Reading an antibody interface: an Fv against the chaperone Tir

The target was the molecular chaperone Tir from Alphaproteobacteria, possibly a single domain of it: MTAMQDEEIKSALRLFCEFNGIEVPETIDDDVIAIDVNGVTEIWLSYLDAGELEVYAEIEGIDTDDPGIQRLLLESNFMGMATGSARFAISPVNDKAVLSERWNYERLLAENAPEGLGRFAAMVESWRTEGVALLQSKARGDEEQPGVPENAEIFRL

The starting binder was an antibody Fv: VH: QVQLVQSGSELKKPGASVKVSCKASGYNFTIHSIHWVRQAPGQGLEWMGWIFPYDGETTYADDFKGRFVFSLDTSVSTAYLQISSLKAEDTAVYYCARANILIDTLDYWGQGTLVTVSS VL: DIVMTQSPLSLPVTPGEPASISCKSSQSLRQPEKQSLLTAWYLQKPGQSPQLLIYWLSSRASGVPDRFSGSGSGTDFTLKISRVEAEDVGVYYCKQSFGSPAFGQGTKLEIK

Co-folded model of the target and the binder:
């Protein structure tokens, strides 16, 4: 039963790679598969029981030991406000911040799966670029941060 | 420094077409959607829809399905609004704005492009 | 479709006095907490593009002075200015992004 569902997911991943012109990763027989979205974002897929998988990426530069950051990561998850259908977690293995999303194999086989991975990858890249600064700014109360929107001269005193 | 720079004003006759450009700089163009907002003379802001540069996906407000088309040229980080079969009621300032994917709001705006449609 | 209704539409204020602008959504969606959090406020100064003031109901955008505050719940939202300054003149718009995105009609703040 479990072995048959694992083969079904692996077959789905191979079909996904083939349809999108992605070379099937050497890690496909491991419990974790890495794929590269748009040549920029490395996304990990981890097999789960019952035809599910976790789609995730690590977000470097987040200080996961800071209680203020920990709180803001949890707040970012609330109702999907900053994470959409994904969520932040802190890996107990290496203490890195992780953005992750639960997929079933049917979602991976859906016609719009590439768009879904693209949106997840865009979220990851946004957090890797602007999101770290946002977290640091909010955790500090950001009265010291420079960088004002182009129209910010309206509010300068 | 994020910037959105729009093309200059246009004067058109009814039935013509117009294409407004919105060139983005100072950020990764592919990971934030571009929204279009209309403001008729003396009126408020009207949301038209968005385009997502990462995959080219579009969404149009109901009133803007048909004659209004969003497009992109990612090689020059530029979004476009094309309006076909122009009507006098299309006279307005058209804004592009970046929606920050993390906060889901329009955090940077172009300067606006006045499109005037008159006989 | 959701309609955002602002009041007042015109707001003459004496400098140094407080100001308050109301925005109401025509309907409460199934996720009212998310609807509230996807509410933002914009200011359009005379002759300028709109600019973001408040996102996520109550968070100030970068560079926005702390005299601006946003609040609300359900379908009722409020922007407050604790002490109006001359540079605050312009048209204020609320916007919600949950469901069918919509702007309010605008509130013109003027110095009297």
């Amino acid at each position: 039963m479990t072995a048959m569902q694992d083969e079904e997911i692996k077959s789905a991943l191979r079909l996904f790679c083939e349809f999108n012109g992605i070379e099937v990763p050497e890690t496909i027989d491991d419990d974790v598969i890495a794929i590269d979205v748009n040549g920029v974002t490395e996304i990990w897929l981890s097999y789960l029981d019952a035809g599910e998988l976790e789609v995730y990426a690590e977000i470097e530069g987040i200080d996961t030991d800071d209680p203020g950051i920990q709180r803001l990561l949890l707040e970012s998850n609330f109702m999907g406000m900053a994470t959409g259908s994904a969520r932040f977690a802190i890996s107990p293995v290496n203490d890195k911040a992780v953005l992750s999303e639960r997929w079933n194999y049917e979602r991976l086989l859906a016609e719009n799966a590439p768009e879904g991975l693209g949106r997840f990858a865009a979220m990851v890249e946004s957090w890797r670029t602007e999101g770290v600064a946002l977290l640091q700014s909010k955790a500090r109360g950001d009265e010291e941060q420079p960088g004002v929107p182009e129209n910010a001269e309206i509010f300068r005193l | 420094q994020v910037q959105l720079v729009q093309s200059g004003s246009e004067l058109k006759k009814p039935g013509a077409s117009v294409k407004v450009s919105c060139k983005a700089s100072g950020y990764n163009f592919t990971i934030h959607s571009i929204h279009w907002v209309r403001q008729a003379p003396g009126q408020g802001l009207e949301w038209m829809g968005w385009i997502f540069p990462y995959d080219g996906e579009t969404t149009y407000a109901d009133d803007f399905k048909g004659r209004f088309v969003f497009s992109l040229d990612t090689s020059v980080s530029t979004a476009y609004l094309q309006i076909s079969s122009l009507k006098a009621e299309d006279t307005a300032v058209y804004y592009c704005a970046r929606a920050n994917i993390l906060i889901d709001t329009l955090d940077y705006w172009g300067q606006g492009t006045l499109v005037t449609v008159s006989s | 479709d959701i309609v955002m209704t602002q009041s007042p539409l015109s707001l003459p204020v004496t400098p140094g006095e407080p100001a308050s602008i109301s925005c109401k959504s025509s309907q409460s969606l199934r996720q009212p907490e998310k609807q509230s959090l996807l509410t933002a406020w914009y200011l359009q100064k005379p002759g300028q593009s709109p600019q973001l003031l408040i996102y996520w109901l109550s968070s100030r955008a970068s560079g926005v002075p702390d005299r601006f505050s946003g609040s609300g719940s359900g379908t009722d939202f409020t922007l407050k200015i604790s002490r109006v300054e001359a540079e605050d003149v312009g048209v204020y718009y609320c916007k919600q992004s949950f469901g069918s995105p919509a702007f309010g009609q605008g509130t013109k703040l003027e110095i009297k």

Binder residues carry HC (heavy chain) or LC (light chain), and all others are the target's. Numbering is sequential along each chain. Every structure and outcome here is a model prediction, and experiments might show otherwise.

The site had two main parts. The heavy chain lay along a target helix bearing R119, A122, S126 and E130, while the light chain covered a greasy loop bearing F78, M79 and M81. Each round was compared with the best design so far, the incumbent.

Round 1 combined HC Y27W, HC F52Q, HC L102F and HC Y108F. HC Y27 had grazed E130, HC F52 had rested on R119 and A122, HC L102 had lain against S126 and W127, and HC Y108 had no lasting contact. The model suggested far lower affinity. No reliable pose emerged, so blame was uncertain, although two side chains that met the helix had changed at once.

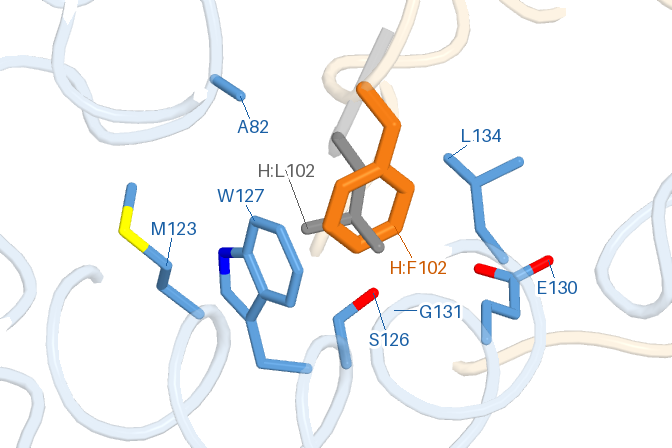
HC L102F near target S126, W127 and E130, with the old side chain gray, the new one orange and target residues blue. Throughout, dashed lines are the polar contacts of just the one model drawn; the text goes by what most predictions agree on, which may be fewer bonds.

Round 2 paired HC I31R, at a residue nestled against A122, E125 and S126, with HC Y108L, outside the contacts. If these were made, binding would probably be severely compromised. The model could not place the variant with confidence. Arginine might seem a partner for E125, but may have been too long for this close approach to the helix.

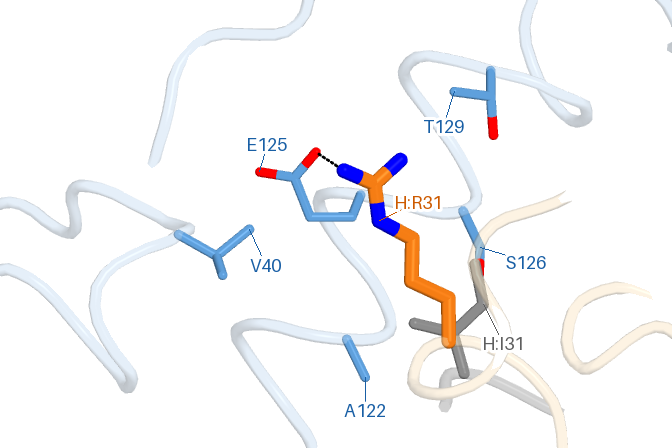
HC I31R with target A122, E125 and S126.

Round 3 tried HC Y54P and LC K34R. The tyrosine had hydrogen-bonded to N38 and covered G118, A121 and A122; the lysine had touched M79 and M81 and bonded to the M79 backbone. Predicted association was essentially unaltered, and the incumbent stayed. The proline made no lasting contact, the arginine kept the backbone bond, and HC D55 reached E115. The aromatic ring was apparently dispensable.

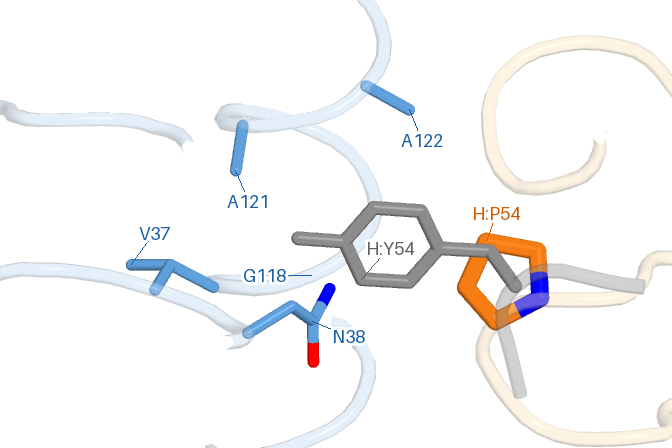
HC Y54P beside target N38, G118 and A122.

Round 4 made HC Y27D, HC E57D, LC Q31E and LC L37R. HC Y27 had brushed E130, HC E57 had formed a salt bridge with R119, LC Q31 had skimmed M79, and LC L37 had leaned on F78 and M81. The variant was predicted to be strongly affinity-lowering, with no trustworthy pose. An acid near E130 and a charge against the greasy loop were both plausible causes.

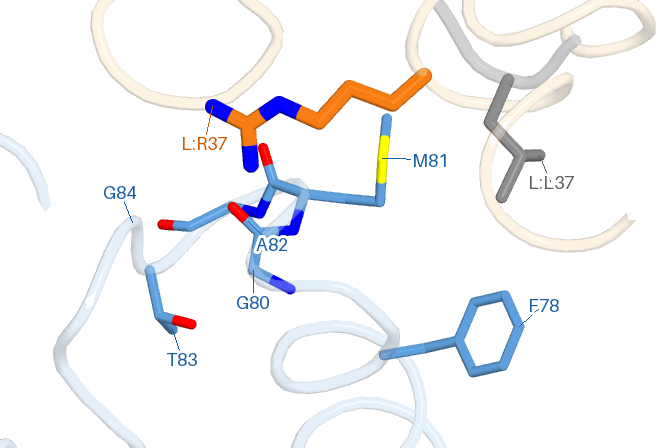
LC L37R near target F78 and M81, with the variant laid onto the earlier design's pose.

Round 5 brought HC I31V, HC Y54Q, HC I101Q and LC R30K. All three heavy-chain residues had touched A122, with HC Y54 also bonding to N38, while LC R30 had no regular partner. Predicted binding came out stronger, and this became the incumbent. HC V31 kept the isoleucine's contacts, HC Q54 kept the N38 bond, and HC Q101 met M123 and hydrogen-bonded to S126; LC K30 stayed free. The added bond may have helped, but no replacement was isolated.

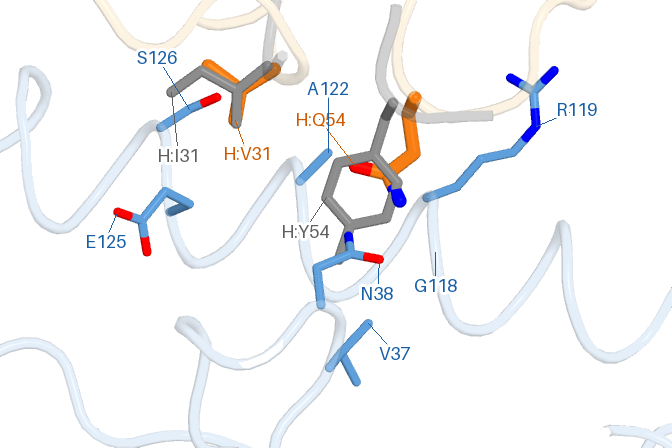
HC Y54Q and HC I31V with target N38, G118, A122 and S126.

Round 6 tested HC D55E, HC E57D, HC Y108T and LC L37S. Both acids had been salt-bridged to R119, LC L37 had touched F78, and HC Y108 had been uninvolved. Grafting these onto the incumbent loosened its modelled grip. The pose shifted: HC D57 kept its bridge, HC E55 lay against E115 instead, and LC S37 touched M81. Losing a bridge and the F78 contact probably both mattered.

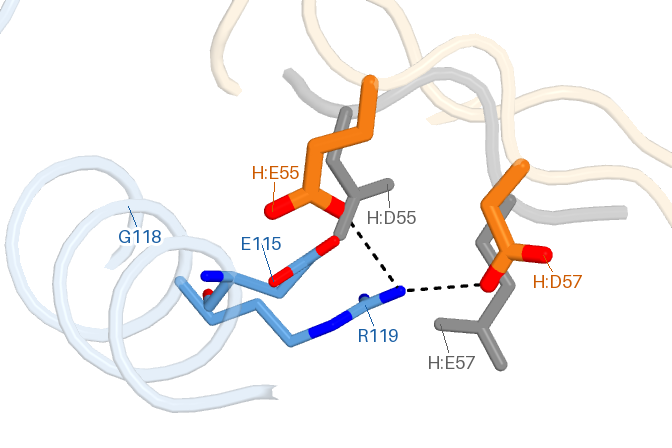
HC D55E and HC E57D near target E115 and R119.

Round 7 joined HC I103F, at a CDR-H3 residue touching L134, to HC Y108S, again clear of the target. The model put affinity lower than before. Phenylalanine still met L134, but the binder moved, gaining a bond from LC S59 to K138 while losing those from HC H32 to E130 and HC Q54 to N38. Either the larger ring or lost support from HC Y108 could have displaced it.

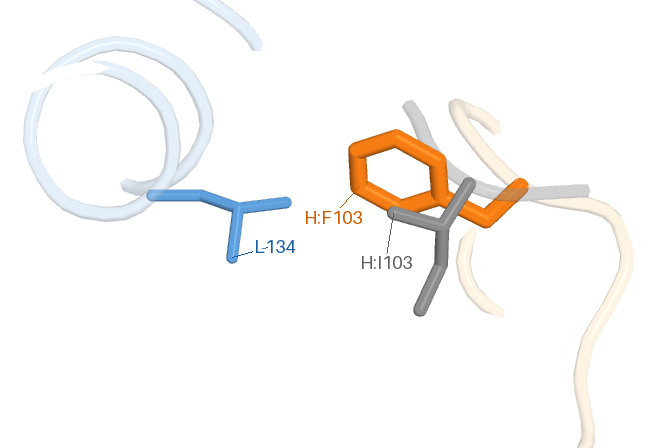
HC I103F with target L134.

Round 8 introduced HC V31F and HC R98N. The valine had sat on A122, E125 and S126, and the arginine had formed a salt bridge with E130. Were these made, binding would probably suffer greatly. The bridge vanished, and the shifted pose broke the glutamine bonds to N38 and S126. HC F31 still reached A122 and E125 but, like arginine earlier, may have been too bulky.

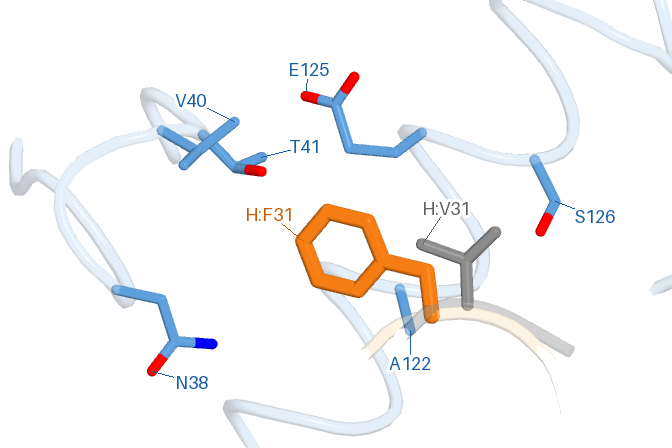
HC V31F with target A122, E125 and S126.

Round 9 comprised HC Y27M, LC L38Y, LC R60H and LC S62L. LC L38 had pressed on M81, HC Y27 and LC R60 had only grazed E130 and D142 respectively, and LC S62 had no settled contact. Relative to the incumbent, predicted association weakened sharply. Without a dependable pose, contacts could not explain this, though every variant altering HC Y27 had ended the same way, hinting at a structural role.

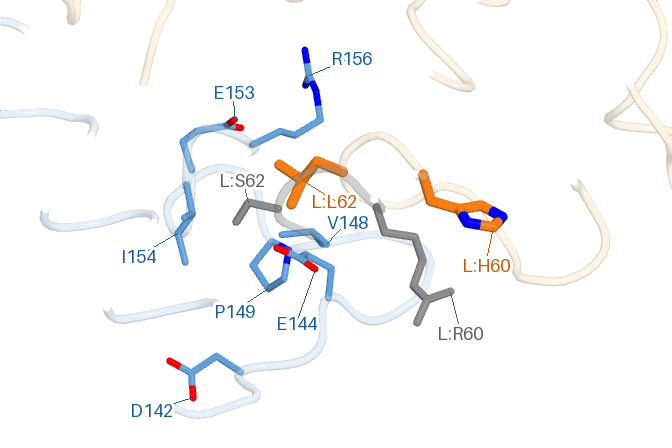
LC S62L and LC R60H near target D142, E144 and E153.

Round 10 made HC H32S and HC R98K, changing a hydrogen bond donor and a salt bridge partner of E130. The variant was computed to be affinity-lowering. Lysine kept the bridge, but serine scarcely reached E130. The binder shifted, losing the N38 bond and picking up light-chain contacts with K138 and L72. Keeping the charge was apparently not enough to hold the pose.

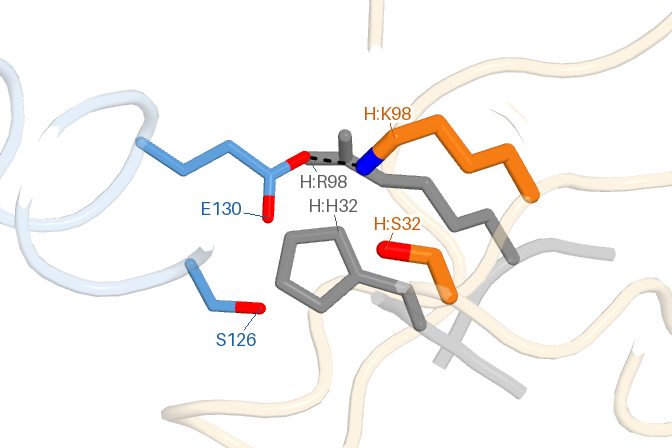
HC H32S and HC R98K with target S126 and E130.

Round 11 tried HC H32Q and HC S33E in CDR-H1, where the histidine had bonded to E130 and the serine had no lasting contact. With these, predicted binding came out stronger, and the pair was carried forward. In an adjusted pose, HC Q32 hydrogen-bonded to S126, HC E33 formed a salt bridge with R119, and HC Q101 gained a bond to the A122 backbone. These new polar pairings presumably outweighed the lost E130 bond.

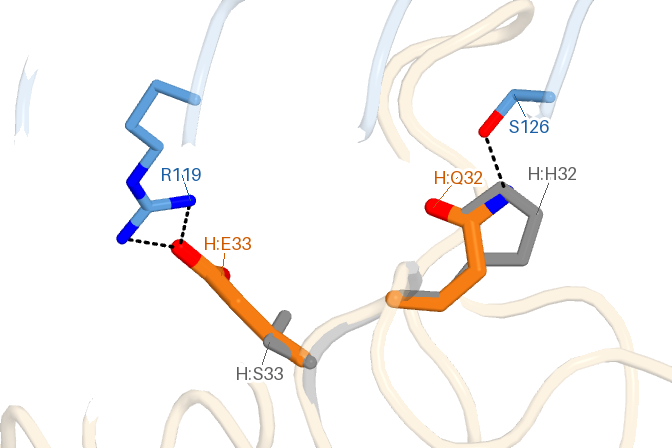
HC H32Q and HC S33E with target R119 and S126, the old binder laid onto the new pose.

Round 12 combined HC D104N and LC K34L. Both old residues had touched M81, and the lysine had also lain along M79 and bonded to its backbone. Adding them left the modelled grip about unchanged, so neither was kept. Leucine retained both methionine contacts without the bond, while asparagine gained one to the M81 backbone. The two effects may have cancelled.

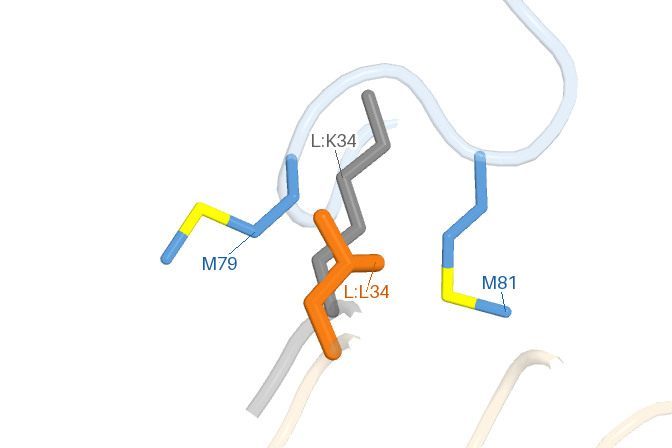
LC K34L with target M79 and M81.

Round 13 paired HC T30L, at a residue with no regular contact, with LC S59D, at a serine hydrogen-bonded to K138. The model suggested higher affinity, and this became the incumbent. Leucine reached V40, and aspartate turned the K138 bond into a salt bridge. Each matched its neighbour's chemistry, so either or both could have contributed.

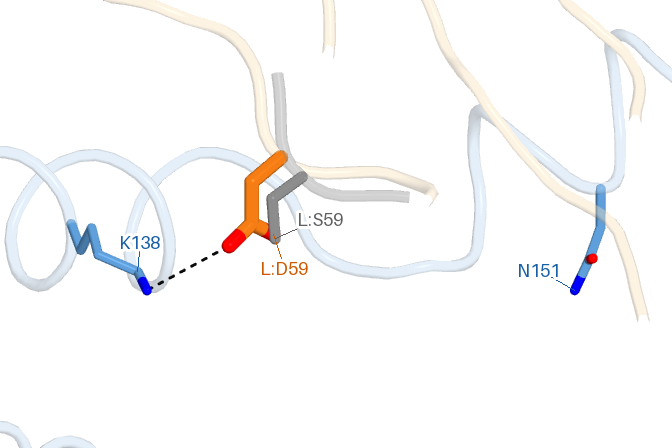
LC S59D with target K138 and N151.

Round 14 made HC N28L, HC D55G, HC I103E and HC D104L. The first three had touched E125, E115 and L134 respectively, and HC D104 had skimmed M81 and A82. If these were made, binding would probably be badly compromised. The leucines met E125 and M81, but HC G55 lost contact, HC E103 hardly reached L134, and HC Q54 lost a bond to the G118 backbone. A charge facing L134 was a likely cost, as was glycine's flexibility.

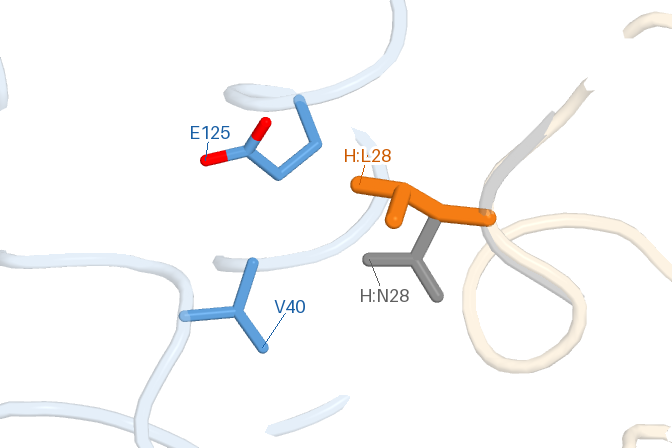
HC N28L with target V40 and E125, the old binder laid onto the new pose.

Round 15 tested HC R98K, at the E130 salt bridge, with LC L38I, at a leucine resting on M81. Relative to the incumbent, predicted association was much weaker. The bridge survived and HC Q32 gained a bond to E130, but isoleucine lost M81, and HC Q101 lost its bonds to A122 and S126. Side-chain shape seemed to matter even where chemistry was conserved.

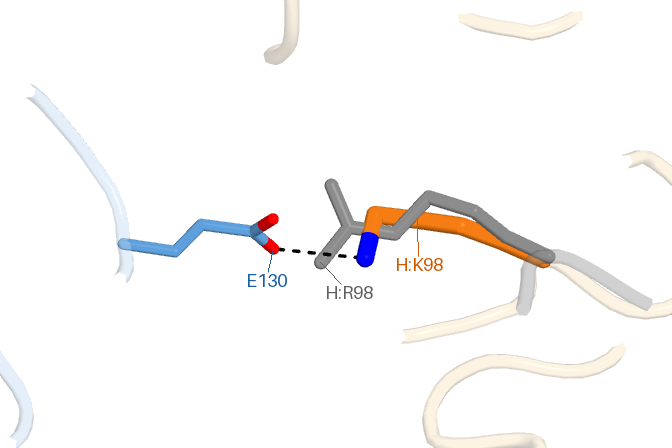
HC R98K with target E130.

Round 16 tried HC F52L and HC L102M. The phenylalanine had lain against R119, and the leucine against S126, W127, E130 and L134. The variant was predicted to be affinity-lowering. Methionine kept those contacts and added G131, but HC L52 lost R119, and the HC E33 bridge and HC Q54 bonds disappeared. The ring may have held R119 in place for its acidic partner.

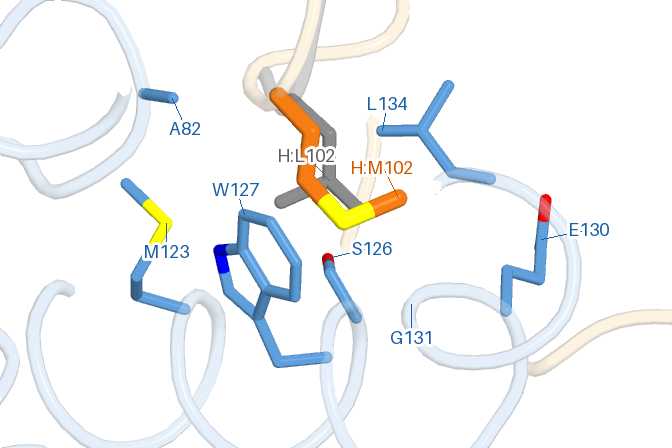
HC L102M with target S126, W127, G131 and L134.

The best design came from round 13, with a confidently modelled interface and far better predicted binding than the start. It carried HC T30L, HC I31V, HC H32Q, HC S33E, HC Y54Q, HC I101Q, LC R30K and LC S59D: VH: QVQLVQSGSELKKPGASVKVSCKASGYNFLVQEIHWVRQAPGQGLEWMGWIFPQDGETTYADDFKGRFVFSLDTSVSTAYLQISSLKAEDTAVYYCARANQLIDTLDYWGQGTLVTVSS VL: DIVMTQSPLSLPVTPGEPASISCKSSQSLKQPEKQSLLTAWYLQKPGQSPQLLIYWLSDRASGVPDRFSGSGSGTDFTLKISRVEAEDVGVYYCKQSFGSPAFGQGTKLEIK

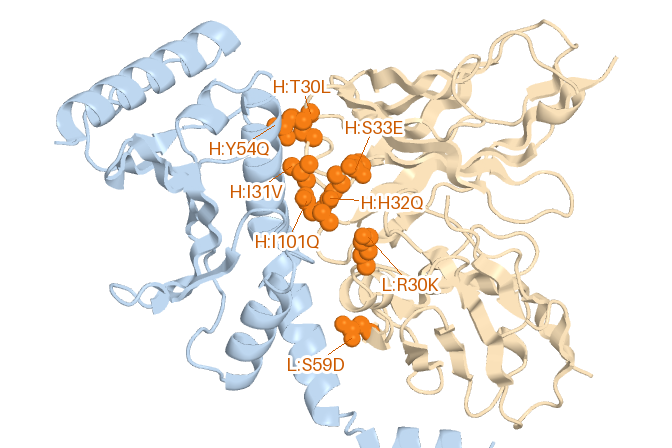
The final complex, with the target pale blue, the binder pale orange and side chains differing from the start as orange spheres.

The predictions favored complementary charges along the target's helical face: glutamates at HC 33 and HC 57, with aromatic HC F52, around R119; arginine at HC 98 for E130; and aspartate at LC 59 for K138. Between these, they favored a compact hydrophobic residue at HC 31 over A122, and glutamines at HC 32, HC 54 and HC 101 to bond with S126, N38 and exposed backbone. Greasy patches suited aliphatic partners: HC L30 for V40, HC L102 and HC I103 for W127 and L134, and LC L37 and LC L38 for F78 and M81. LC 34 appeared more tolerant.

The predictions disfavored bulk at HC 31, charge against the greasy patches, loss of the HC F52 ring, and even lysine in place of HC R98. Every variant altering HC Y27 or HC Y108 also fared worse, despite their minimal contact with the target. Since replacements always came in groups, these preferences remain inferences about individual positions.